# Antibody Fv designs against large ribosomal subunit protein bL27

Target, large ribosomal subunit protein bL27: MAQKKGGGSTRNGRDSKPKMLGVKAFGGELITAGSIIVRQRGTKFHPGDNVGVGKDHTLYALVDGHVSFAVKGALSKHTVNVTAA

Starting Fv, numbered sequentially along each chain: VH: QVQLVQSGGGVVQPRRSLRLSCAASGFTSDFAFMHWVRQAPGKGLEWVAVIITAADPTYYADSVKGRFTVSRDNSKNTLYLQMNSLRAEDTSVYYCARNDSEKSPDTTHTELKETWGQGTLVTVSS VL: QPVLTQPPSASGSPGQRVTISCSGSSSNIGWGSVNWYQQLPGTAPKLLIYSTSYRPSGVPDRFSGSKSGTSASLAISGLQSEDEAVYYCAARDKNNPPTWVFGGGTKLTVL

Computed backbone of the complex, before any changes:
Amino acid sequence: MAQKKGGGSTRNGRDSKPKMLGVKAFGGELITAGSIIVRQRGTKFHPGDNVGVGKDHTLYALVDGHVSFAVKGALSKHTVNVTAA
Amino acid sequence: QVQLVQSGGGVVQPRRSLRLSCAASGFTSDFAFMHWVRQAPGKGLEWVAVIITAADPTYYADSVKGRFTVSRDNSKNTLYLQMNSLRAEDTSVYYCARNDSEKSPDTTHTELKETWGQGTLVTVSS
Amino acid sequence: QPVLTQPPSASGSPGQRVTISCSGSSSNIGWGSVNWYQQLPGTAPKLLIYSTSYRPSGVPDRFSGSKSGTSASLAISGLQSEDEAVYYCAARDKNNPPTWVFGGGTKLTVL
């Protein structure tokens, strides 16, 4: 979207690059390989099965499948997994 | 709107090198799986390599491992396949392909957008 | 030699339904998703089906995909002359998840 002139601010044409942080896929959701699951600044969420990590710590699917989050079984770590479909 | 335009093919002798290019336009995301797939004359498709965005990691078919290298030049939005130590069995049309995904309109799954280049013939011949 | 097995040819008359099979193993089709590709003569492959049964935008709903166990199937209903092409199945390899294995292709002839 090179011409996102939104509501009013004109700075957003060049500087509206705020990373849309957060969880981008629900638990159980079917996603395709390459889909972003989590955008984050640090390592709040960690990659598990079939999940890759980018240089900016973004977590993405390596395969098509269903997203799951390990919220308690990993104790101190939140791990994101993709179960291949 | 989105396109992959390939170049760099030709006739080359065994054990020589060749670099293929795949220039992308119209894409807005840094995250994609970019693949090389080849097809020998009269034969089926064979997957060759993938690069996942951010330059890490790359994966190669056993038949090309150690001889082929995939790289990107982000400033030119271009994917490369460096082919070294070429053999007669590397003769093929080489395609680049790019996978992008986005949420479906009903948000029940992600939709896959897959764009292919037009193909580039590489002939390895004495 | 292709990892996935497809019949080398198939045929049907206009308006009929044809099914193309793709046989694999528990490490590919039995484990994960299947894609189908159409290759018209002299052109690059085109994605017809991803994630086993989903159609990309622009693919008519007369194309459908499914799988059962270690086998997958592409069905084409309402067959048209422009459907004459080679069709390939592809699957992820459980042992190398970001990679693909392909079938040998099925040449569909429209009679």

All structures and changes in binding described here come from prediction, not experiment.

## CDR-H1 and CDR-L1

The first design carries VH F31K, replacing a phenylalanine that rests against target Ile36, Thr58 and Tyr60. Predicted binding is about the same, and the starting design stays. The lysine finds no lasting partner, while VH Ser101 gains a hydrogen bond to target Thr32 and VL Lys67 loses one to the backbone of target Ala85. The aromatic ring appears dispensable.

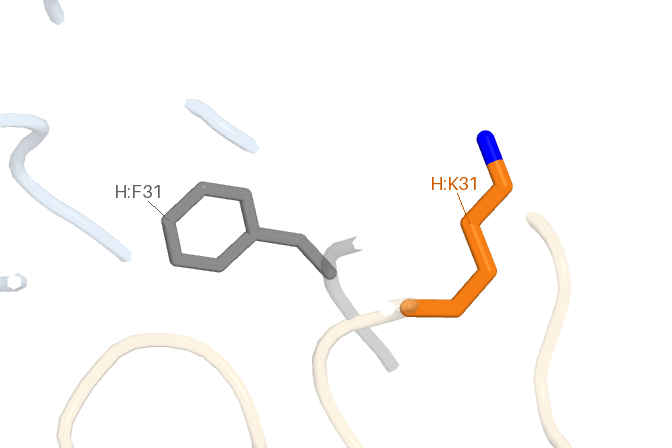
VH F31K, with the old binder overlaid on the new pose and no target residue near enough to draw; close-ups show old side chains in gray, new ones in orange and target residues in blue. Each close-up shows one of several predicted models, with close polar atoms joined by dashes; a bond that most other predictions lack is treated as absent in the text.

VL W31F shrinks the tryptophan lying across target Val63 and Ala84. The predicted effect is negative, so tryptophan is kept. The variant has no reliable pose, but a smaller ring plausibly covers less of this nonpolar patch.

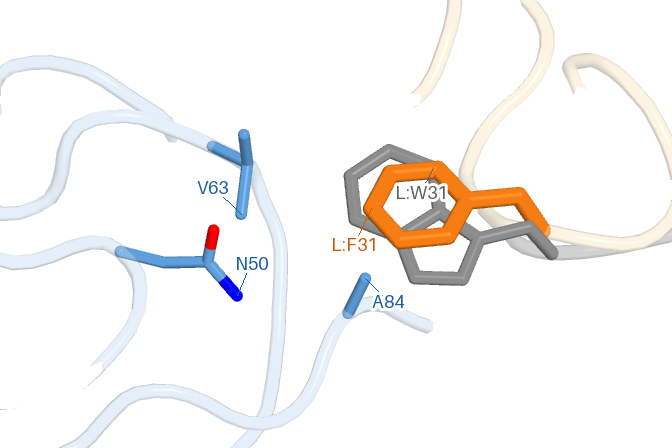
VL W31F, overlaid on the earlier pose, with target Asn50, Val63 and Ala84.

## Around target Thr32, Tyr60 and Leu62

VH L112D puts an acid in CDR-H3 where leucine only grazes target Thr32. Computed binding goes up, making this the best design so far. The aspartate sits against Thr32, VH Ser101 hydrogen-bonds to the same threonine, and VL Pro98 meets target Leu62, although the VL Lys67 bond to target Ala85 disappears. A short polar side chain may suit the surroundings of the threonine hydroxyl better than leucine does.

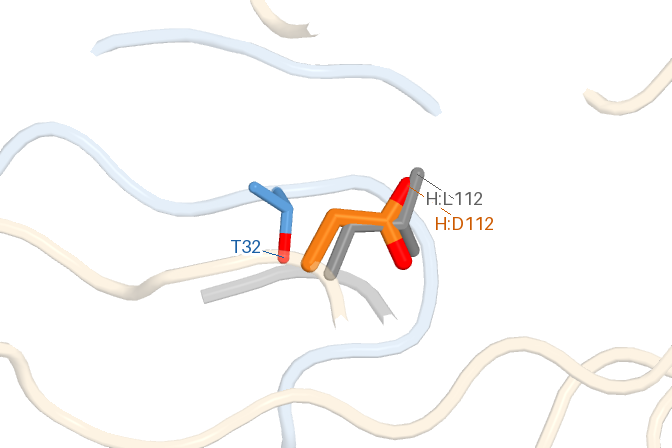
VH L112D beside target Thr32.

Next, VL P98I replaces the CDR-L3 proline now touching target Leu62. Predicted binding hardly moves, and proline stays. Isoleucine only brushes Leu62, suggesting that close contact here contributes little.

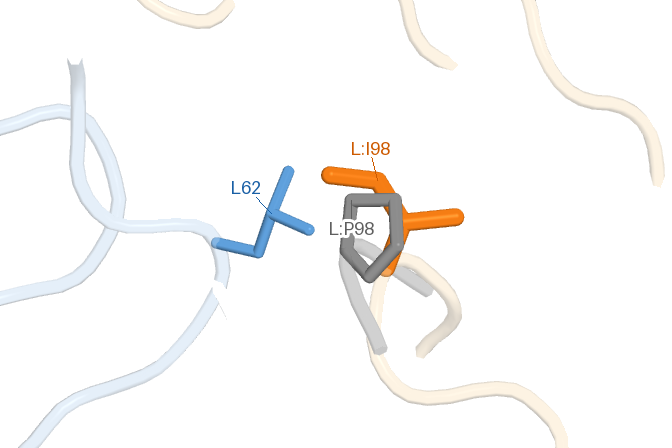
VL P98I beside target Leu62.

In CDR-H2, VH A55L enlarges an alanine that contacts target Tyr60. The modelled interface deteriorates sharply, and the substitution is dropped. No dependable pose emerges; the likely difficulty is that a space suited to a methyl group cannot hold leucine.

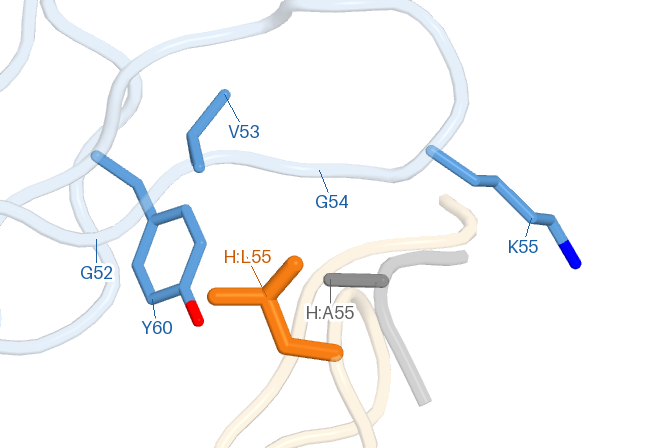
VH A55L with target Gly52, Val53, Gly54, Lys55 and Tyr60.

VL Y50H changes a framework tyrosine that leans on target Thr32. This design is expected to be a much weaker binder and is set aside. Its placement on the target is uncertain, but the smaller, more polar histidine probably cannot supply the broad surface that tyrosine offers.

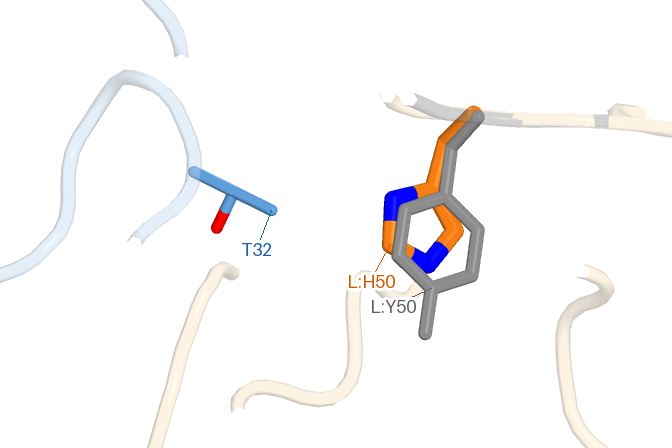
VL Y50H, overlaid on the earlier pose, with target Thr32.

VH F31I returns to the phenylalanine against target Ile36, Thr58 and Tyr60. Predicted binding is stronger, and this becomes the best design so far. Isoleucine keeps those partners, and VH Ala54 now reaches target Tyr60. VH His109 and Thr110 lose their packing and backbone hydrogen bond, respectively, with target Leu30, and VL Pro98 leaves target Leu62. Since lysine did about as well as phenylalanine, the ring may be an imperfect fit, with compact isoleucine making better use of the patch.

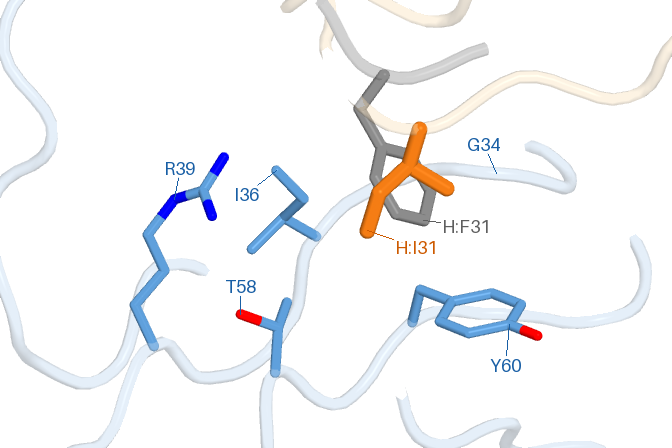
VH F31I with target Gly34, Ile36, Arg39, Thr58 and Tyr60.

## Around target Leu30, Val63 and Asp64

VL R92M removes the charge from a CDR-L3 arginine lying along target Val63. Computed binding is essentially unchanged, so arginine remains. Methionine holds the same contact, and VH His109 and Thr110 recover their interactions with target Leu30. A positive charge does not seem necessary here.

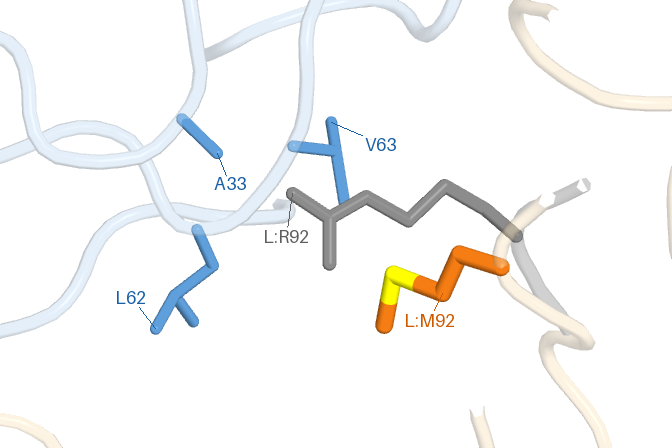
VL R92M with target Ala33, Leu62 and Val63.

With VH H109L, leucine replaces a CDR-H3 histidine that currently just skims target Leu30. The predicted effect is strongly negative, and histidine is retained. The variant cannot be placed with confidence, and so faint a contact does not explain the loss. Histidine may help shape the loop.

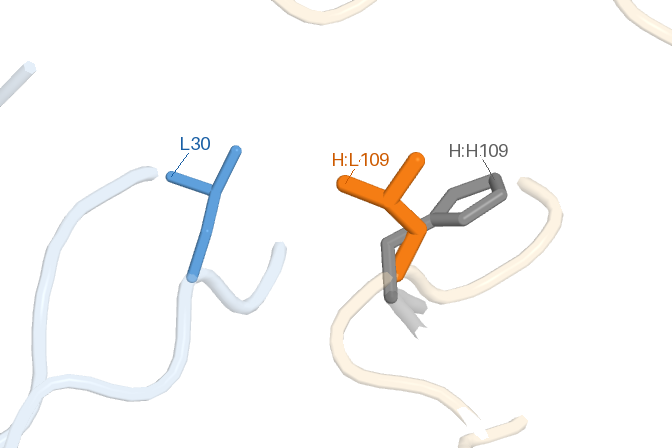
VH H109L, overlaid on the earlier pose, with target Leu30.

VL S33W exchanges a serine that nestles against target Asp64 and hydrogen-bonds to it. Computed binding goes down steeply, leaving the best design so far unchanged. There is no trustworthy pose, but tryptophan removes the hydroxyl and is probably too bulky for such a close approach.

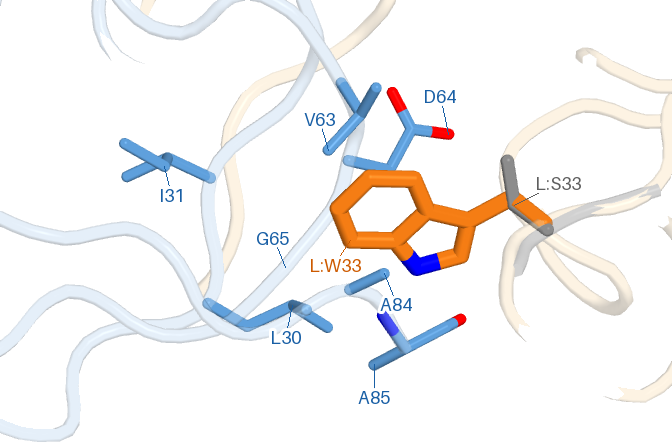
VL S33W, overlaid on the earlier pose, with target Leu30, Ile31, Val63, Asp64, Gly65, Ala84 and Ala85.

## The heavy-chain loops

VH A54L lengthens the alanine that came to rest on target Tyr60. Predicted binding is weaker, so alanine stays. Leucine contacts target Gly54 and Thr58 instead, and VH Ile31 picks up target Gly34. As at neighbouring VH position 55, extra bulk seems to disturb a close fit.

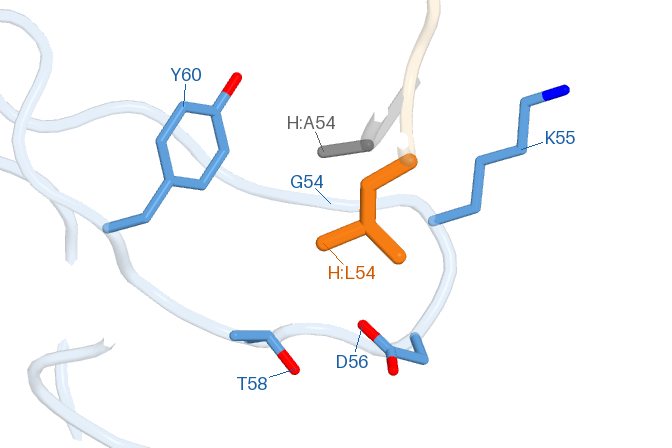
VH A54L with target Gly54, Lys55, Asp56, Thr58 and Tyr60.

VH K103R swaps a CDR-H3 lysine that forms a salt bridge with target Glu29 and a hydrogen bond to the backbone of target Lys24. The modelled interface improves, giving a new best design so far. Arginine preserves both interactions. VH Ser101 trades a backbone hydrogen bond with target Ala33 for a bond to target Ser35 and contact with target Gly34. Arginine's broad guanidinium group may reach the acid and the backbone together with better geometry.

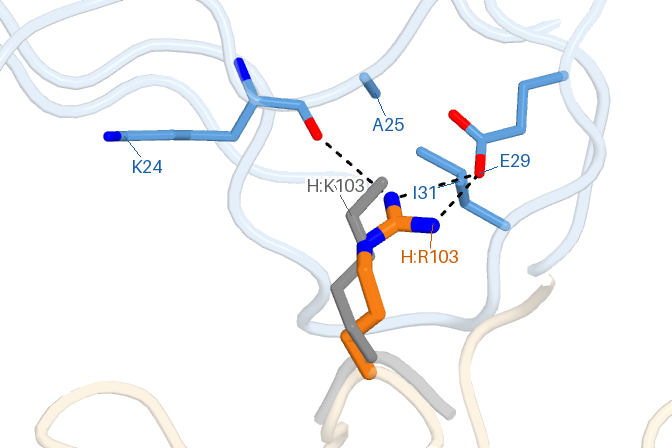
VH K103R with target Lys24, Ala25, Glu29 and Ile31.

Further along CDR-H3, VH E114V replaces a glutamate with no persistent target contact. The result is expected to be a stronger binder and takes over as the best design so far. Valine makes no lasting contact either, and VL Tyr54 loses touch with target Leu30. The contacts do not account for the gain, which could come from loop shape or the removal of a negative charge.

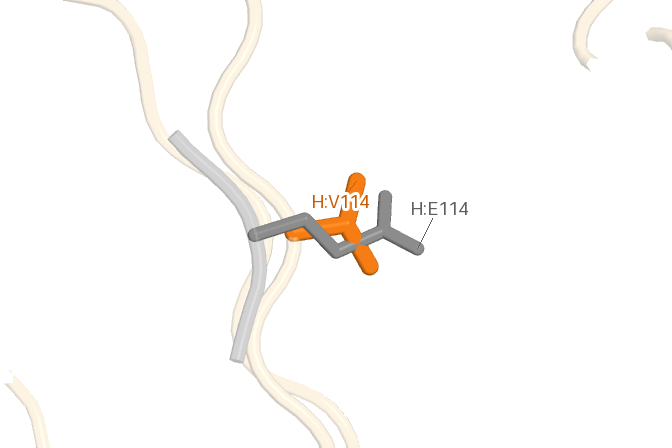
VH E114V, with no target residue near enough to draw.

VH N99S shortens an asparagine at the base of CDR-H3 that also has no stable target partner. Predicted binding is far weaker, and asparagine is kept. Serine likewise makes no steady contact. VH Asp30 loses its salt bridge with target Lys19, along with its proximity to the like-charged target Asp56, and VH Ile31 meets target Gly34 in place of VH Ser101. These shifts suggest that asparagine supports the arrangement of the loops.

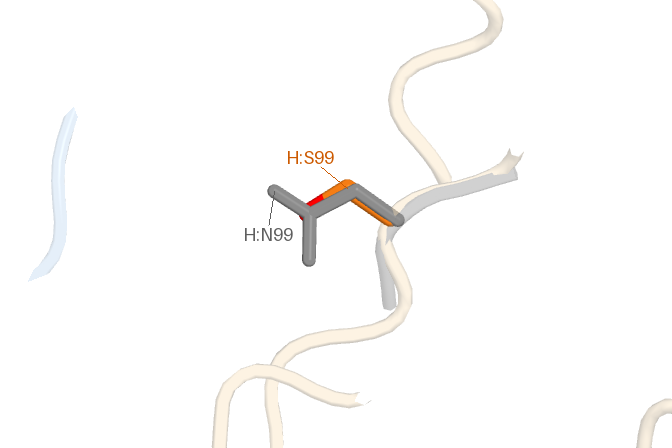
VH N99S, with the old binder overlaid on the new pose and no target residue near enough to draw.

Next door, VH D100T neutralizes an aspartate at the fringe of target Ala33. The predicted effect is negligible, and the substitution is not carried forward. Threonine is equally peripheral, while VH Ser101 settles against target Thr32 and VH Asp30 moves away from target Asp56. The charge at VH position 100 appears to matter little.

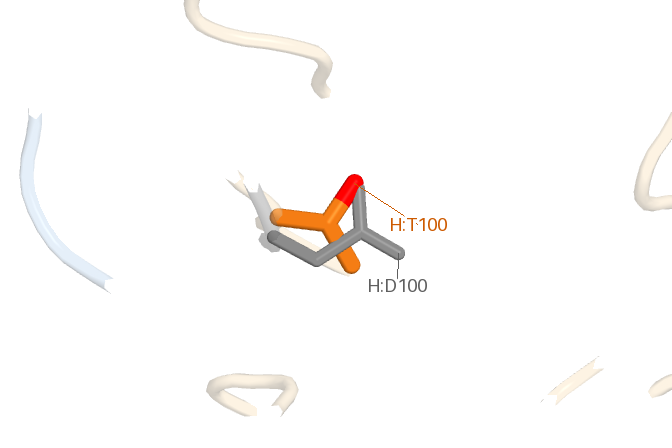
VH D100T, with no target residue near enough to draw.

## CDR-L3, CDR-H3 and CDR-H2

VL R92K keeps the charge but shortens the arginine alongside target Val63. Computed binding goes down, so arginine stays. Lysine still touches Val63, leaving the cause unclear. Because methionine was tolerated, side-chain shape may count for more than charge, and lysine's compact ammonium group may sit poorly by a nonpolar surface.

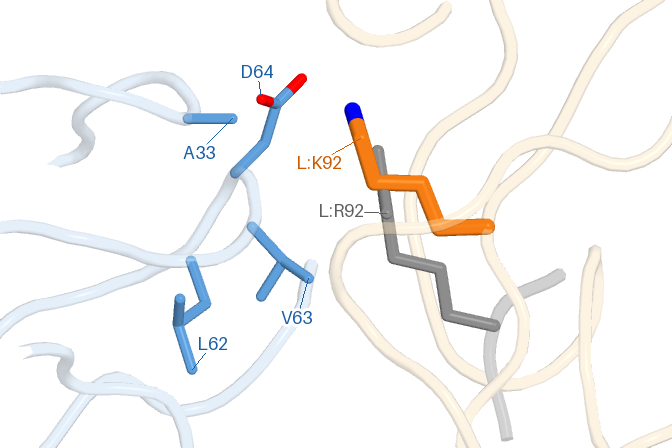
VL R92K with target Ala33, Leu62, Val63 and Asp64.

VH R103L places leucine where arginine engages target Glu29 and the target Lys24 backbone. The modelled interface deteriorates greatly, and arginine is retained. Leucine makes no sustained target contact. VL Tyr54 regains target Leu30 and VH Asp30 parts from target Asp56, but neither compensates. Together with the lysine comparison, this points to a need for a long, positively charged hydrogen-bond donor.

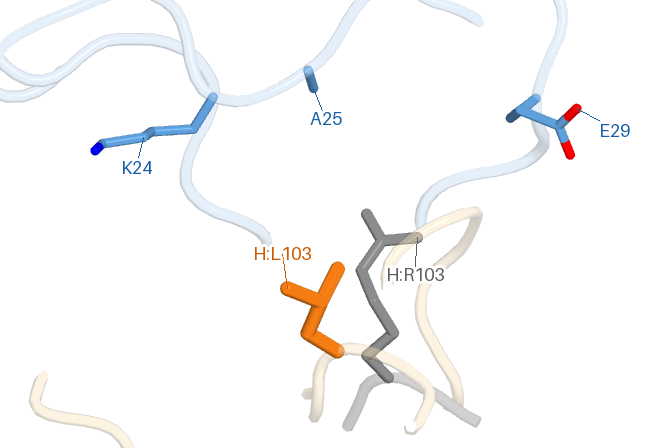
VH R103L with target Lys24, Ala25 and Glu29.

VH I52V trims a CDR-H2 isoleucine that lies against target Tyr60. Predicted binding holds roughly level, and isoleucine remains. Valine keeps the contact, and VH Ile31 adds one with target Gly34. Either branched side chain seems adequate.

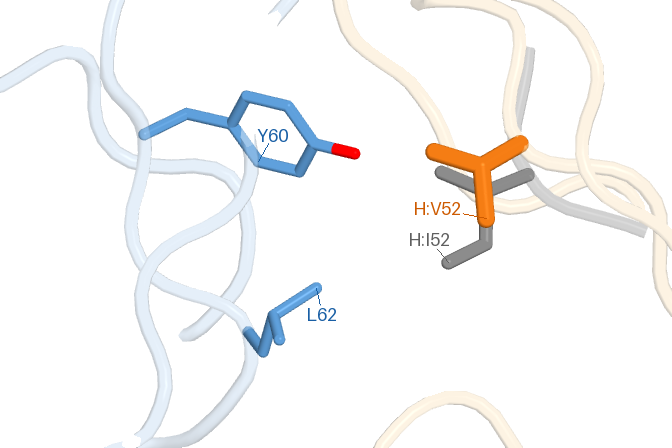
VH I52V with target Tyr60 and Leu62.

## The resulting interface

The best design overall carries VH F31I, K103R, L112D and E114V. It has a confidently modelled interface and is expected to be a much stronger binder than the starting Fv.

Its sequence: VH: QVQLVQSGGGVVQPRRSLRLSCAASGFTSDIAFMHWVRQAPGKGLEWVAVIITAADPTYYADSVKGRFTVSRDNSKNTLYLQMNSLRAEDTSVYYCARNDSERSPDTTHTEDKVTWGQGTLVTVSS VL: QPVLTQPPSASGSPGQRVTISCSGSSSNIGWGSVNWYQQLPGTAPKLLIYSTSYRPSGVPDRFSGSKSGTSASLAISGLQSEDEAVYYCAARDKNNPPTWVFGGGTKLTVL

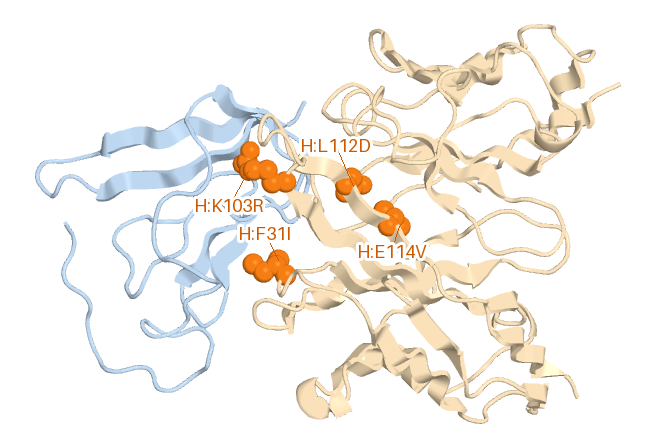
The whole final complex, with the target in pale blue, the binder in pale orange and side chains that differ from the start as orange spheres.

## What bL27 wants from a binder

Around target Ile36, Thr58 and Tyr60, the predictions favor compact nonpolar side chains: isoleucine at VH 31, isoleucine or valine at VH 52, and alanine rather than leucine at VH 54 and 55. Target Glu29 and the Lys24 backbone call for a long basic residue at VH 103, preferably arginine.

Near target Thr32 and Ser35, the favored design uses polar CDR-H3 residues, with VH Ser101 and Thr110 forming hydrogen bonds and VH Asp112 touching Thr32, despite lying near the like-charged target Asp64. VH Asp30 pairs with target Lys19 and Arg39, and VH Phe33 covers target Ala33 and Leu62, though of these residues only position 112 was varied.

On the light chain, the predictions favor tryptophan at VL 31 over target Val63 and Ala84, tyrosine at VL 50 against target Thr32, and arginine or methionine rather than lysine at VL 92. VL Ser33 and Ser51 offer small hydroxyl partners to target Asp64, and tryptophan at VL 33 is best avoided.

Residues with little direct contact matter too: the predictions prefer valine to glutamate at VH 114, and strongly favor keeping VH Asn99 and His109.